Interviewer: The target is a UPF0033 domain-containing protein from unclassified Candidatus Micrarchaeota, possibly a single domain of it: MTSNHPKRFDYSIDLTGERCPDTFVYTRIKIDELLEEGNKGNVLRAIYDSVESWNNVFQTLTGEGLSVEKTTEKINSKDVWVLYITLSFPLPGNK

The starting nanobody is: QVQLQESGGGLVQPGGSLRLSCAASGFTVSDSYLSWVRQAPGEGREWVSYILGSGGKTYYARSVKGRFTIARDNVKNTLYLLMDSLKSDDTAVYYCARIAFDPSLGTFIIHWGQGTQVTVSS

The two are predicted to dock like this:
């Protein structure tokens, strides 16, 4: 069993209370803003309270070639669904 | 079927202005999540601007904020990028893009246009 410490991240966005499609669009905007600010390789922690949004964002970003890890965590004794997104520029369409 | 067709690119001197158009078919721009993205020679794609479907909130890359304006015309079903105070660094192919949720797939898809060339040169 691994130790129960939080994963490392550089930035966080709380998207609890948001629903599809807004959850993806806000996640994508935040990613793009951070990349413009020079944060390639840094980690964004995005927090959802919808399994549907969590899964849909995960599948979309990984399909674009980003490295994303899914976790479940607790905030105020409630389960939240979390993505740890390694910030990189999308590669498809640049060749 | 969904189509996006950009136009309005061209050669312009520094300090000049251009208006790019993205004619849309197969969907309504008024309630769509739309974006402009650019790609300079030998570089990756760089986001330029977003306009959200709900409420029409807009976002701009820091490099263009205050100089570029994203807008949509619901009557013509067209997305625009109004570019002022152009610099040589703005030289790129500009693409419009639509972000859509596909409920049958359970994922988001992106529809891309073919791009229009903008060249800022003295």
């Amino acid at each position: 069993m691994t130790s129960n410490h939080p994963k490392r991240f550089d930035y966080s966005i709380d998207l609890t209370g948001e629903r599809c499609p807004d959850t993806f669009v806000y996640t994508r905007i935040k990613i793009d803003e951070l990349l413009e600010e020079g944060n390639k390789g840094n980690v964004l922690r995005a927090i959802y309270d919808s399994v549907e949004s969590w899964n849909n964002v995960f599948q979309t970003l990984t399909g674009e070639g980003l490295s994303v890890e899914k976790t479940t965590e607790k905030i105020n004794s409630k389960d939240v669904w979390v993505l740890y997104i390694t910030l990189s520029f999308p590669l498809p369409g640049n060749k | 079927q969904v189509q996006l067709q950009e136009s309005g690119g061209g050669l312009v001197q520094p300090g000049g202005s251009l208006r790019l158009s993205c004619a849309a078919s197969g969907f309504t721009v008024s309630d769509s999540y739309l974006s402009w993205v650019r790609q300079a020679p030998g570089e990756g794609r760089e986001w330029v601007s977003y306009i959200l479907g709900s409420g029409g909130k807009t976002y701009y890359a820091r490099s263009v904020k205050g100089r570029f304006t994203i807008a949509r015309d619901n009557v013509k079903n067209t997305l625009y990028l109004l570019m002022d105070s152009l610099k040589s660094d703005d030289t790129a192919v500009y693409y419009c893009a639509r972000i859509a949720f596909d409920p049958s797939l359970g994922t988001f898809i992106i529809h891309w246009g073919q791009g229009t060339q903008v060249t800022v040169s003295s």

How does it sit?

Designer: All structures and binding effects here come from prediction, not laboratory measurement. Numbering is sequential along each chain.

The nanobody covers a mostly helical surface. Its Tyr33 and Tyr50 hydrogen-bond to target Asp22 and Asp32 respectively, while Phe108 in CDR3 nestles among target Cys20, Pro21, Phe24, Asn56 and Thr60. Framework residues Trp47, Arg62 and Ser63 meet the target's acidic stretch from Asp32 to Glu37.

Interviewer: What does L52I in CDR2 do?

Designer: Predicted binding is essentially unchanged. Isoleucine keeps leucine's contact with target Tyr26 and adds Val25, without evident benefit. The starting design remains the current lead.

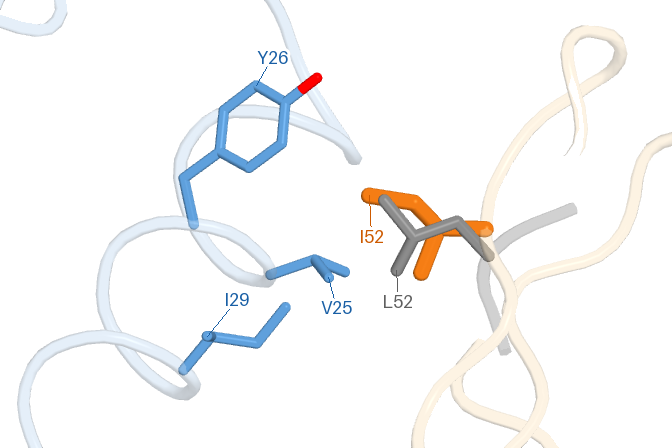
L52I is shown with the old side chain gray, the new one orange, and target Val25, Tyr26 and Ile29 blue. These views use one predicted model apiece and draw its polar contacts as dashes; only those that persist from model to model count as bonds in the text.

Interviewer: What about Y50N and L52F in CDR2, with F101D in CDR3?

Designer: This mutant ranks far worse and cannot be placed reliably. The original residues touch target Ile29, Tyr26 and Asn56 respectively. Asparagine may also be too short for the hydrogen bond to target Asp32, but no substitution can be blamed alone.

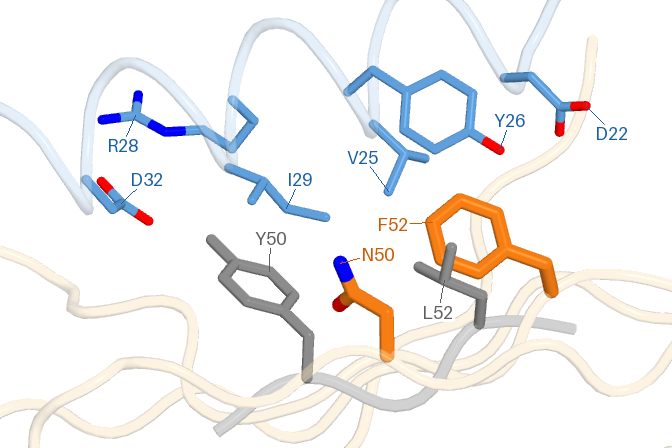
L52F and Y50N appear with target Tyr26, Ile29 and Asp32.

Interviewer: And I110D in CDR3?

Designer: It is strongly disfavored by the calculation. Binder Ile110 only grazes target Glu64, and the mutant has no dependable pose. A negative charge near that glutamate may be costly in this version of the loop.

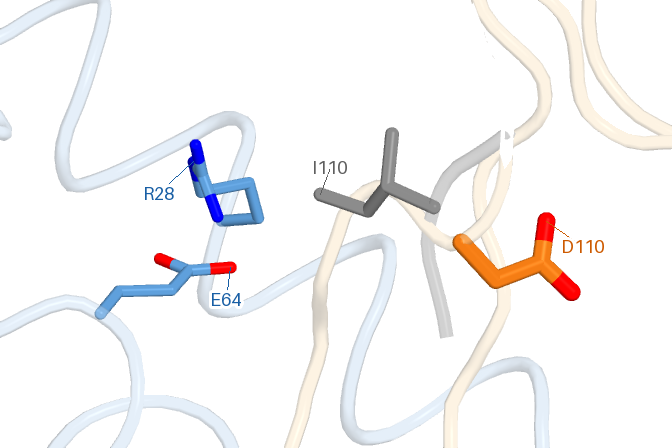
I110D is overlaid on the earlier pose, beside target Arg28 and Glu64.

Interviewer: How does F108D fare?

Designer: Predicted binding is weaker. Aspartate still touches target Cys20 and Pro21 but loses Phe24, Asn56 and Thr60, and contacts shift elsewhere too. A small charged group probably covers this largely nonpolar patch poorly.

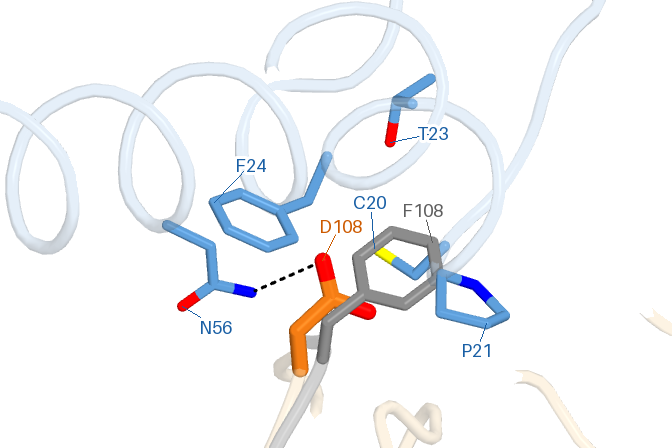
F108D appears with target Cys20, Pro21 and Phe24, the old binder overlaid on the new pose.

Interviewer: Suppose L52I comes with G55K and F108Y?

Designer: The mutant ranks about level with the current lead. Ile52 again adds target Val25, and Lys55 in CDR2 finds no lasting partner. Tyr108 gives up target Cys20 and Asn56 but keeps Pro21, Phe24 and Thr60, suggesting that either aromatic ring serves.

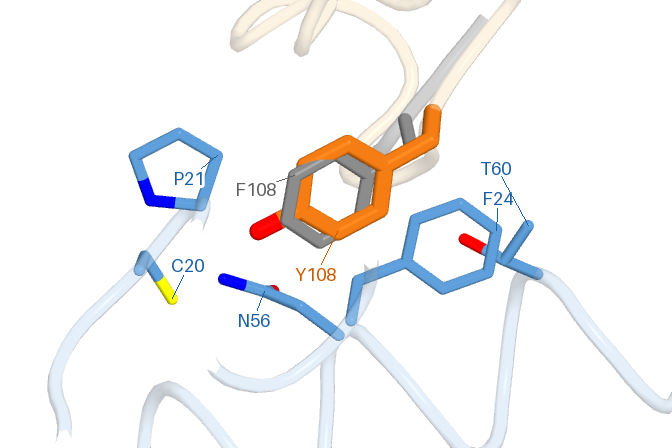
F108Y is shown among target Pro21, Phe24 and Thr60.

Interviewer: What happens with Y33K in CDR1?

Designer: It is predicted to impair binding. Lysine forms a salt bridge with target Asp22 but loses Val25, and binder Trp47 loses its hydrogen bond to the backbone of target Asp32. Charge pairing apparently cannot replace tyrosine's combination of packing and hydrogen bonding.

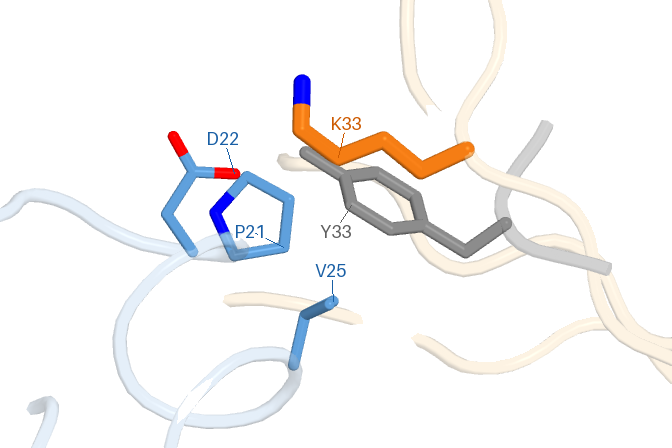
Y33K appears beside target Pro21, Asp22 and Val25.

Interviewer: And G55R, K57R and I110D together?

Designer: They rank far worse, with no trustworthy pose. Neither CDR2 position has a steady target contact beforehand. I110D alone is similarly disfavored, so it could account for the drop.

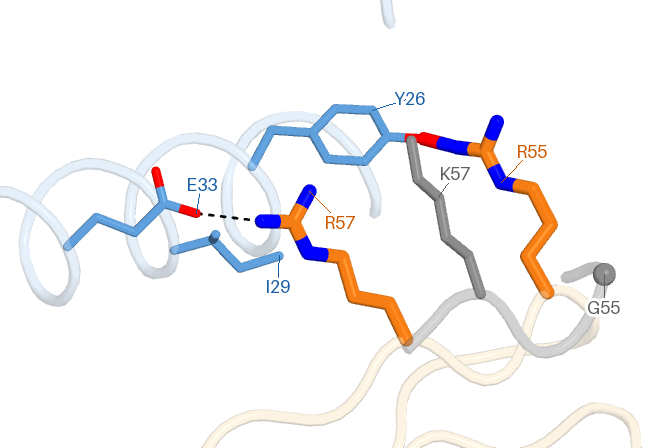
K57R and G55R are drawn with target Tyr26, Ile29 and Glu33.

Interviewer: What does T107I in CDR3 do?

Designer: This mutant is predicted to bind more tightly and becomes the current lead. Threonine rests against target Gln59, whereas isoleucine also reaches Thr60, and binder Leu52 picks up target Ile29. The larger hydrophobic side chain probably covers more of the carbon-rich parts of the glutamine and threonine on the target.

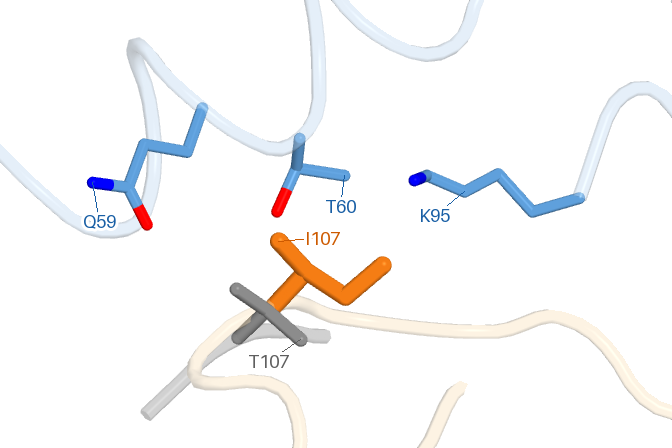
T107I is shown with target Gln59 and Thr60.

Interviewer: How about F108Y, I109R and I110D on that background?

Designer: Predicted binding is stronger, so all three join T107I in the current lead. Asp110 forms a salt bridge with target Arg28, despite lying near the like-charged Glu64, and binder Tyr50 now leans on that arginine too. Tyr108 keeps target Pro21, Phe24 and the backbone hydrogen bond to Thr60, but loses packing against Cys20 and Thr60. Binder position 109 makes no steady contact before or after.

The salt bridge may help, but no substitution is isolated. Given the earlier I110D mutants, the aspartate's effect seems to depend on its loop neighbors.

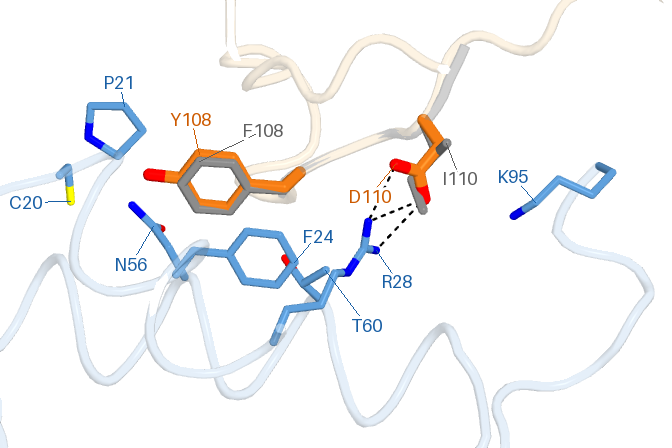
F108Y and I110D appear with target Pro21, Phe24, Arg28 and Thr60.

Interviewer: What does L52I do in this setting?

Designer: The ranking hardly moves, and leucine stays. Isoleucine retains target Val25 and Tyr26 while dropping Ile29, so this hydrophobic patch seems to accept either shape.

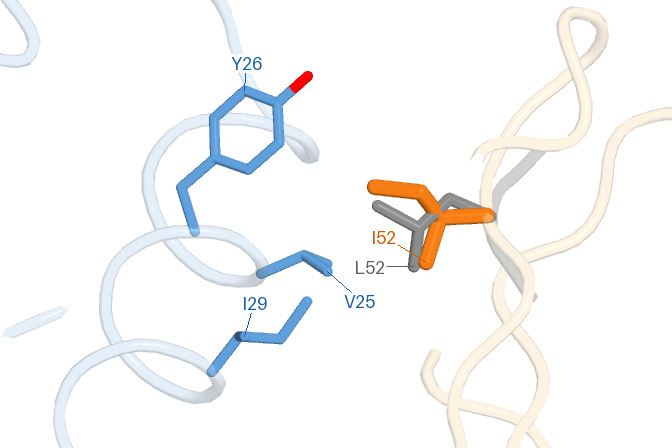
L52I is drawn beside target Val25, Tyr26 and Ile29.

Interviewer: And P103S in CDR3?

Designer: It makes no appreciable difference to predicted binding and is not kept. Neither proline nor serine steadily touches the target, which may explain the tolerance.

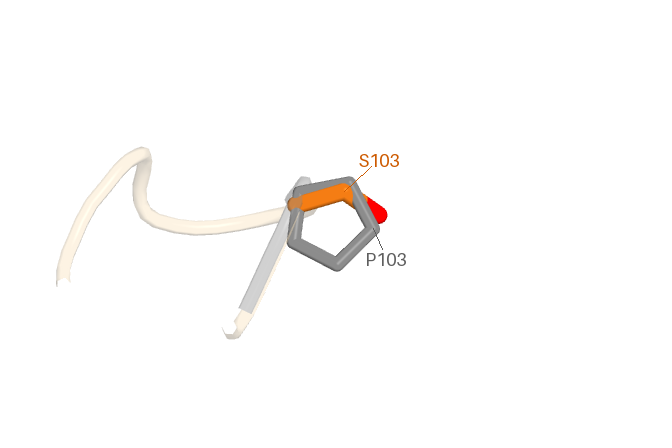
P103S is shown with no target residue near enough to draw.

Interviewer: What about Y59T in CDR2, with I99L and F101Y in CDR3?

Designer: The calculation heavily disfavors them. In the current lead these positions meet target Ile29, Phe24 and Asn56 respectively. Reshaping all three may spoil the fit, but the mutant's placement is too uncertain to show how.

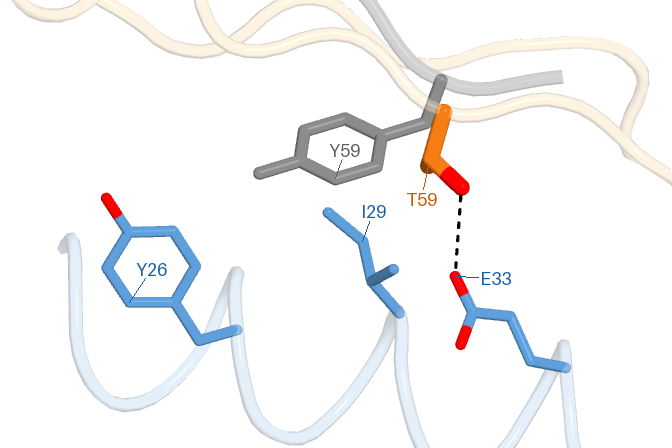
Y59T appears with target Tyr26, Ile29 and Glu33.

Interviewer: How do Y33L, Y50F and I99L fare?

Designer: Predicted binding is much weaker, and no reliable pose emerges. Both tyrosine hydroxyls that bond to target Asp22 and Asp32 are removed. That is a plausible cause, though the substitution beside target Phe24 may contribute.

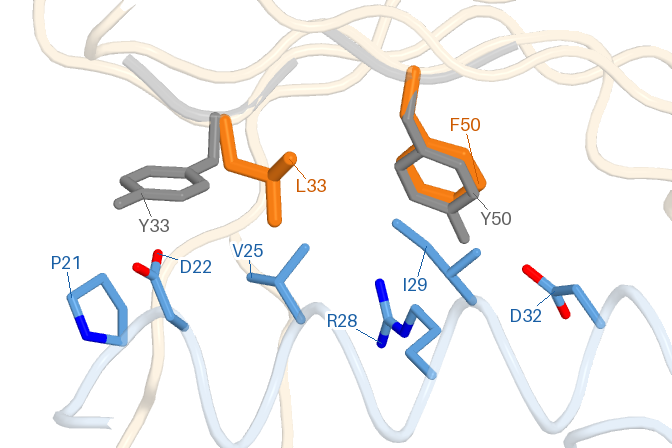
Y50F and Y33L are overlaid on the earlier pose, near target Asp22, Val25, Ile29 and Asp32.

Interviewer: And G106E, Y108G and D110G, all in CDR3?

Designer: This mutant ranks far worse, without a credible placement. It removes the ring against target Pro21 and Phe24 and the charge paired with Arg28. It also adds bulk where binder Gly106 skims target Asn56 and Gln59. Any of these could matter.

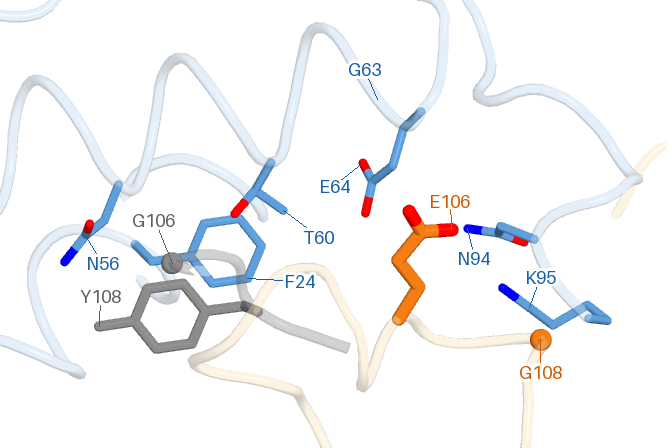
Y108G and G106E are overlaid on the earlier pose, with target Phe24, Asn56 and Thr60.

Interviewer: What comes of Y59D, F101S and G106I?

Designer: They are predicted to impair binding severely. Two rings that lie against target Ile29 and Asn56 give way to small polar groups, and the loop loses a flexible glycine. Lost packing is a reasonable guess, but the new contacts are unresolved.

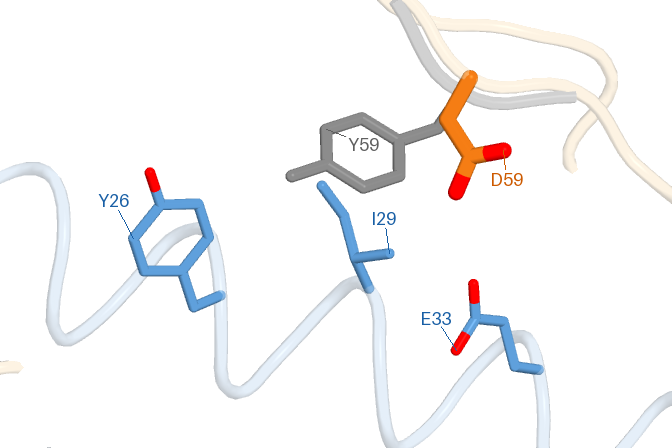
Y59D is overlaid on the earlier pose, beside target Tyr26, Ile29 and Glu33.

Interviewer: What about Y108V alone?

Designer: It ranks far worse and yields no convincing pose. Valine is hydrophobic but probably too short to span target Pro21 and Phe24 as tyrosine does. Together with F108D, this points to a need for an aromatic ring.

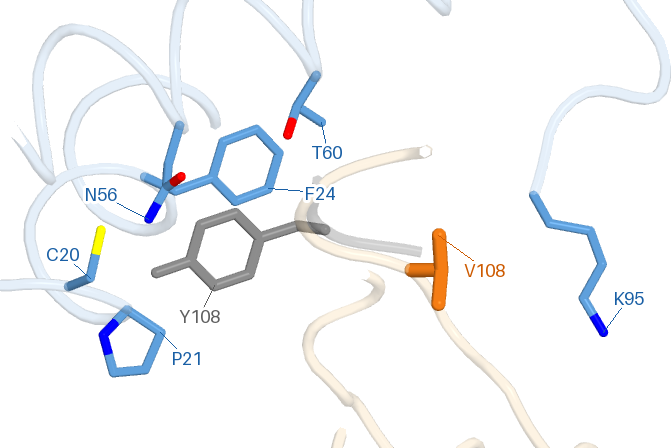
Y108V is shown among target Pro21, Phe24 and Thr60.

Interviewer: And Y33E, Y59L and G106L?

Designer: The mutant is predicted to bind far more weakly. Glu33 loses target Val25 and puts a negative charge beside Asp22, while binder Tyr50 loses target Arg28 and its hydrogen bond to Asp32. Leu59 keeps target Ile29 and adds Tyr26, and Leu106 only brushes the target. Repulsion is a likely contributor, though it is not isolated.

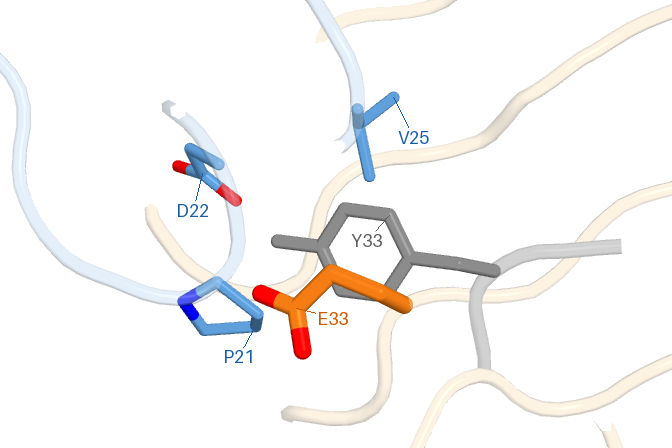
Y33E appears with target Pro21, Asp22 and Val25.

Interviewer: Which design ranks best overall?

Designer: The one carrying T107I, F108Y, I109R and I110D ranks far better than the start, with a moderately confident predicted interface. Its sequence is: QVQLQESGGGLVQPGGSLRLSCAASGFTVSDSYLSWVRQAPGEGREWVSYILGSGGKTYYARSVKGRFTIARDNVKNTLYLLMDSLKSDDTAVYYCARIAFDPSLGIYRDHWGQGTQVTVSS

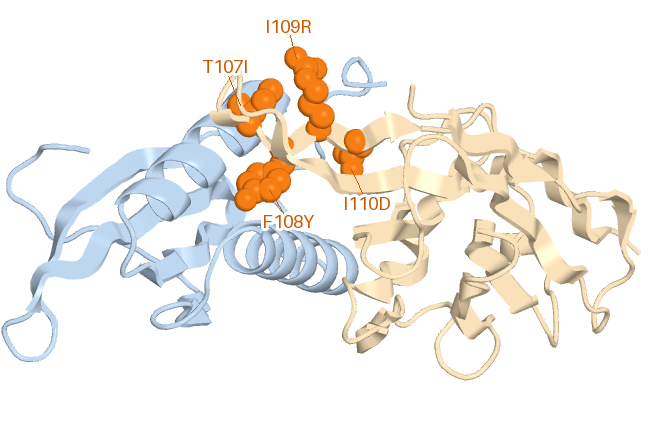
The whole final complex shows the target in pale blue and the binder in pale orange, with substituted side chains as orange spheres.

Interviewer: What does this target want from a binder?

Designer: The predictions favor an aromatic ring at binder position 108, over target Pro21 and Phe24, and isoleucine at 107, against target Gln59 and Thr60. They favor tyrosine at 33, and probably at 50, combining packing with hydrogen bonds to the target's aspartates. Leucine and isoleucine both suit 52. Binder Tyr59, Ile99 and Phe101 look worth keeping, though that evidence comes only from combined substitutions.

Aspartate at 110 can pair with target Arg28, but is favored only in the loop that also carries Ile107, Tyr108 and Arg109. The predictions argue against placing it in the starting loop, against small side chains at 108, and against a charge of either sign at 33, even one that makes a salt bridge.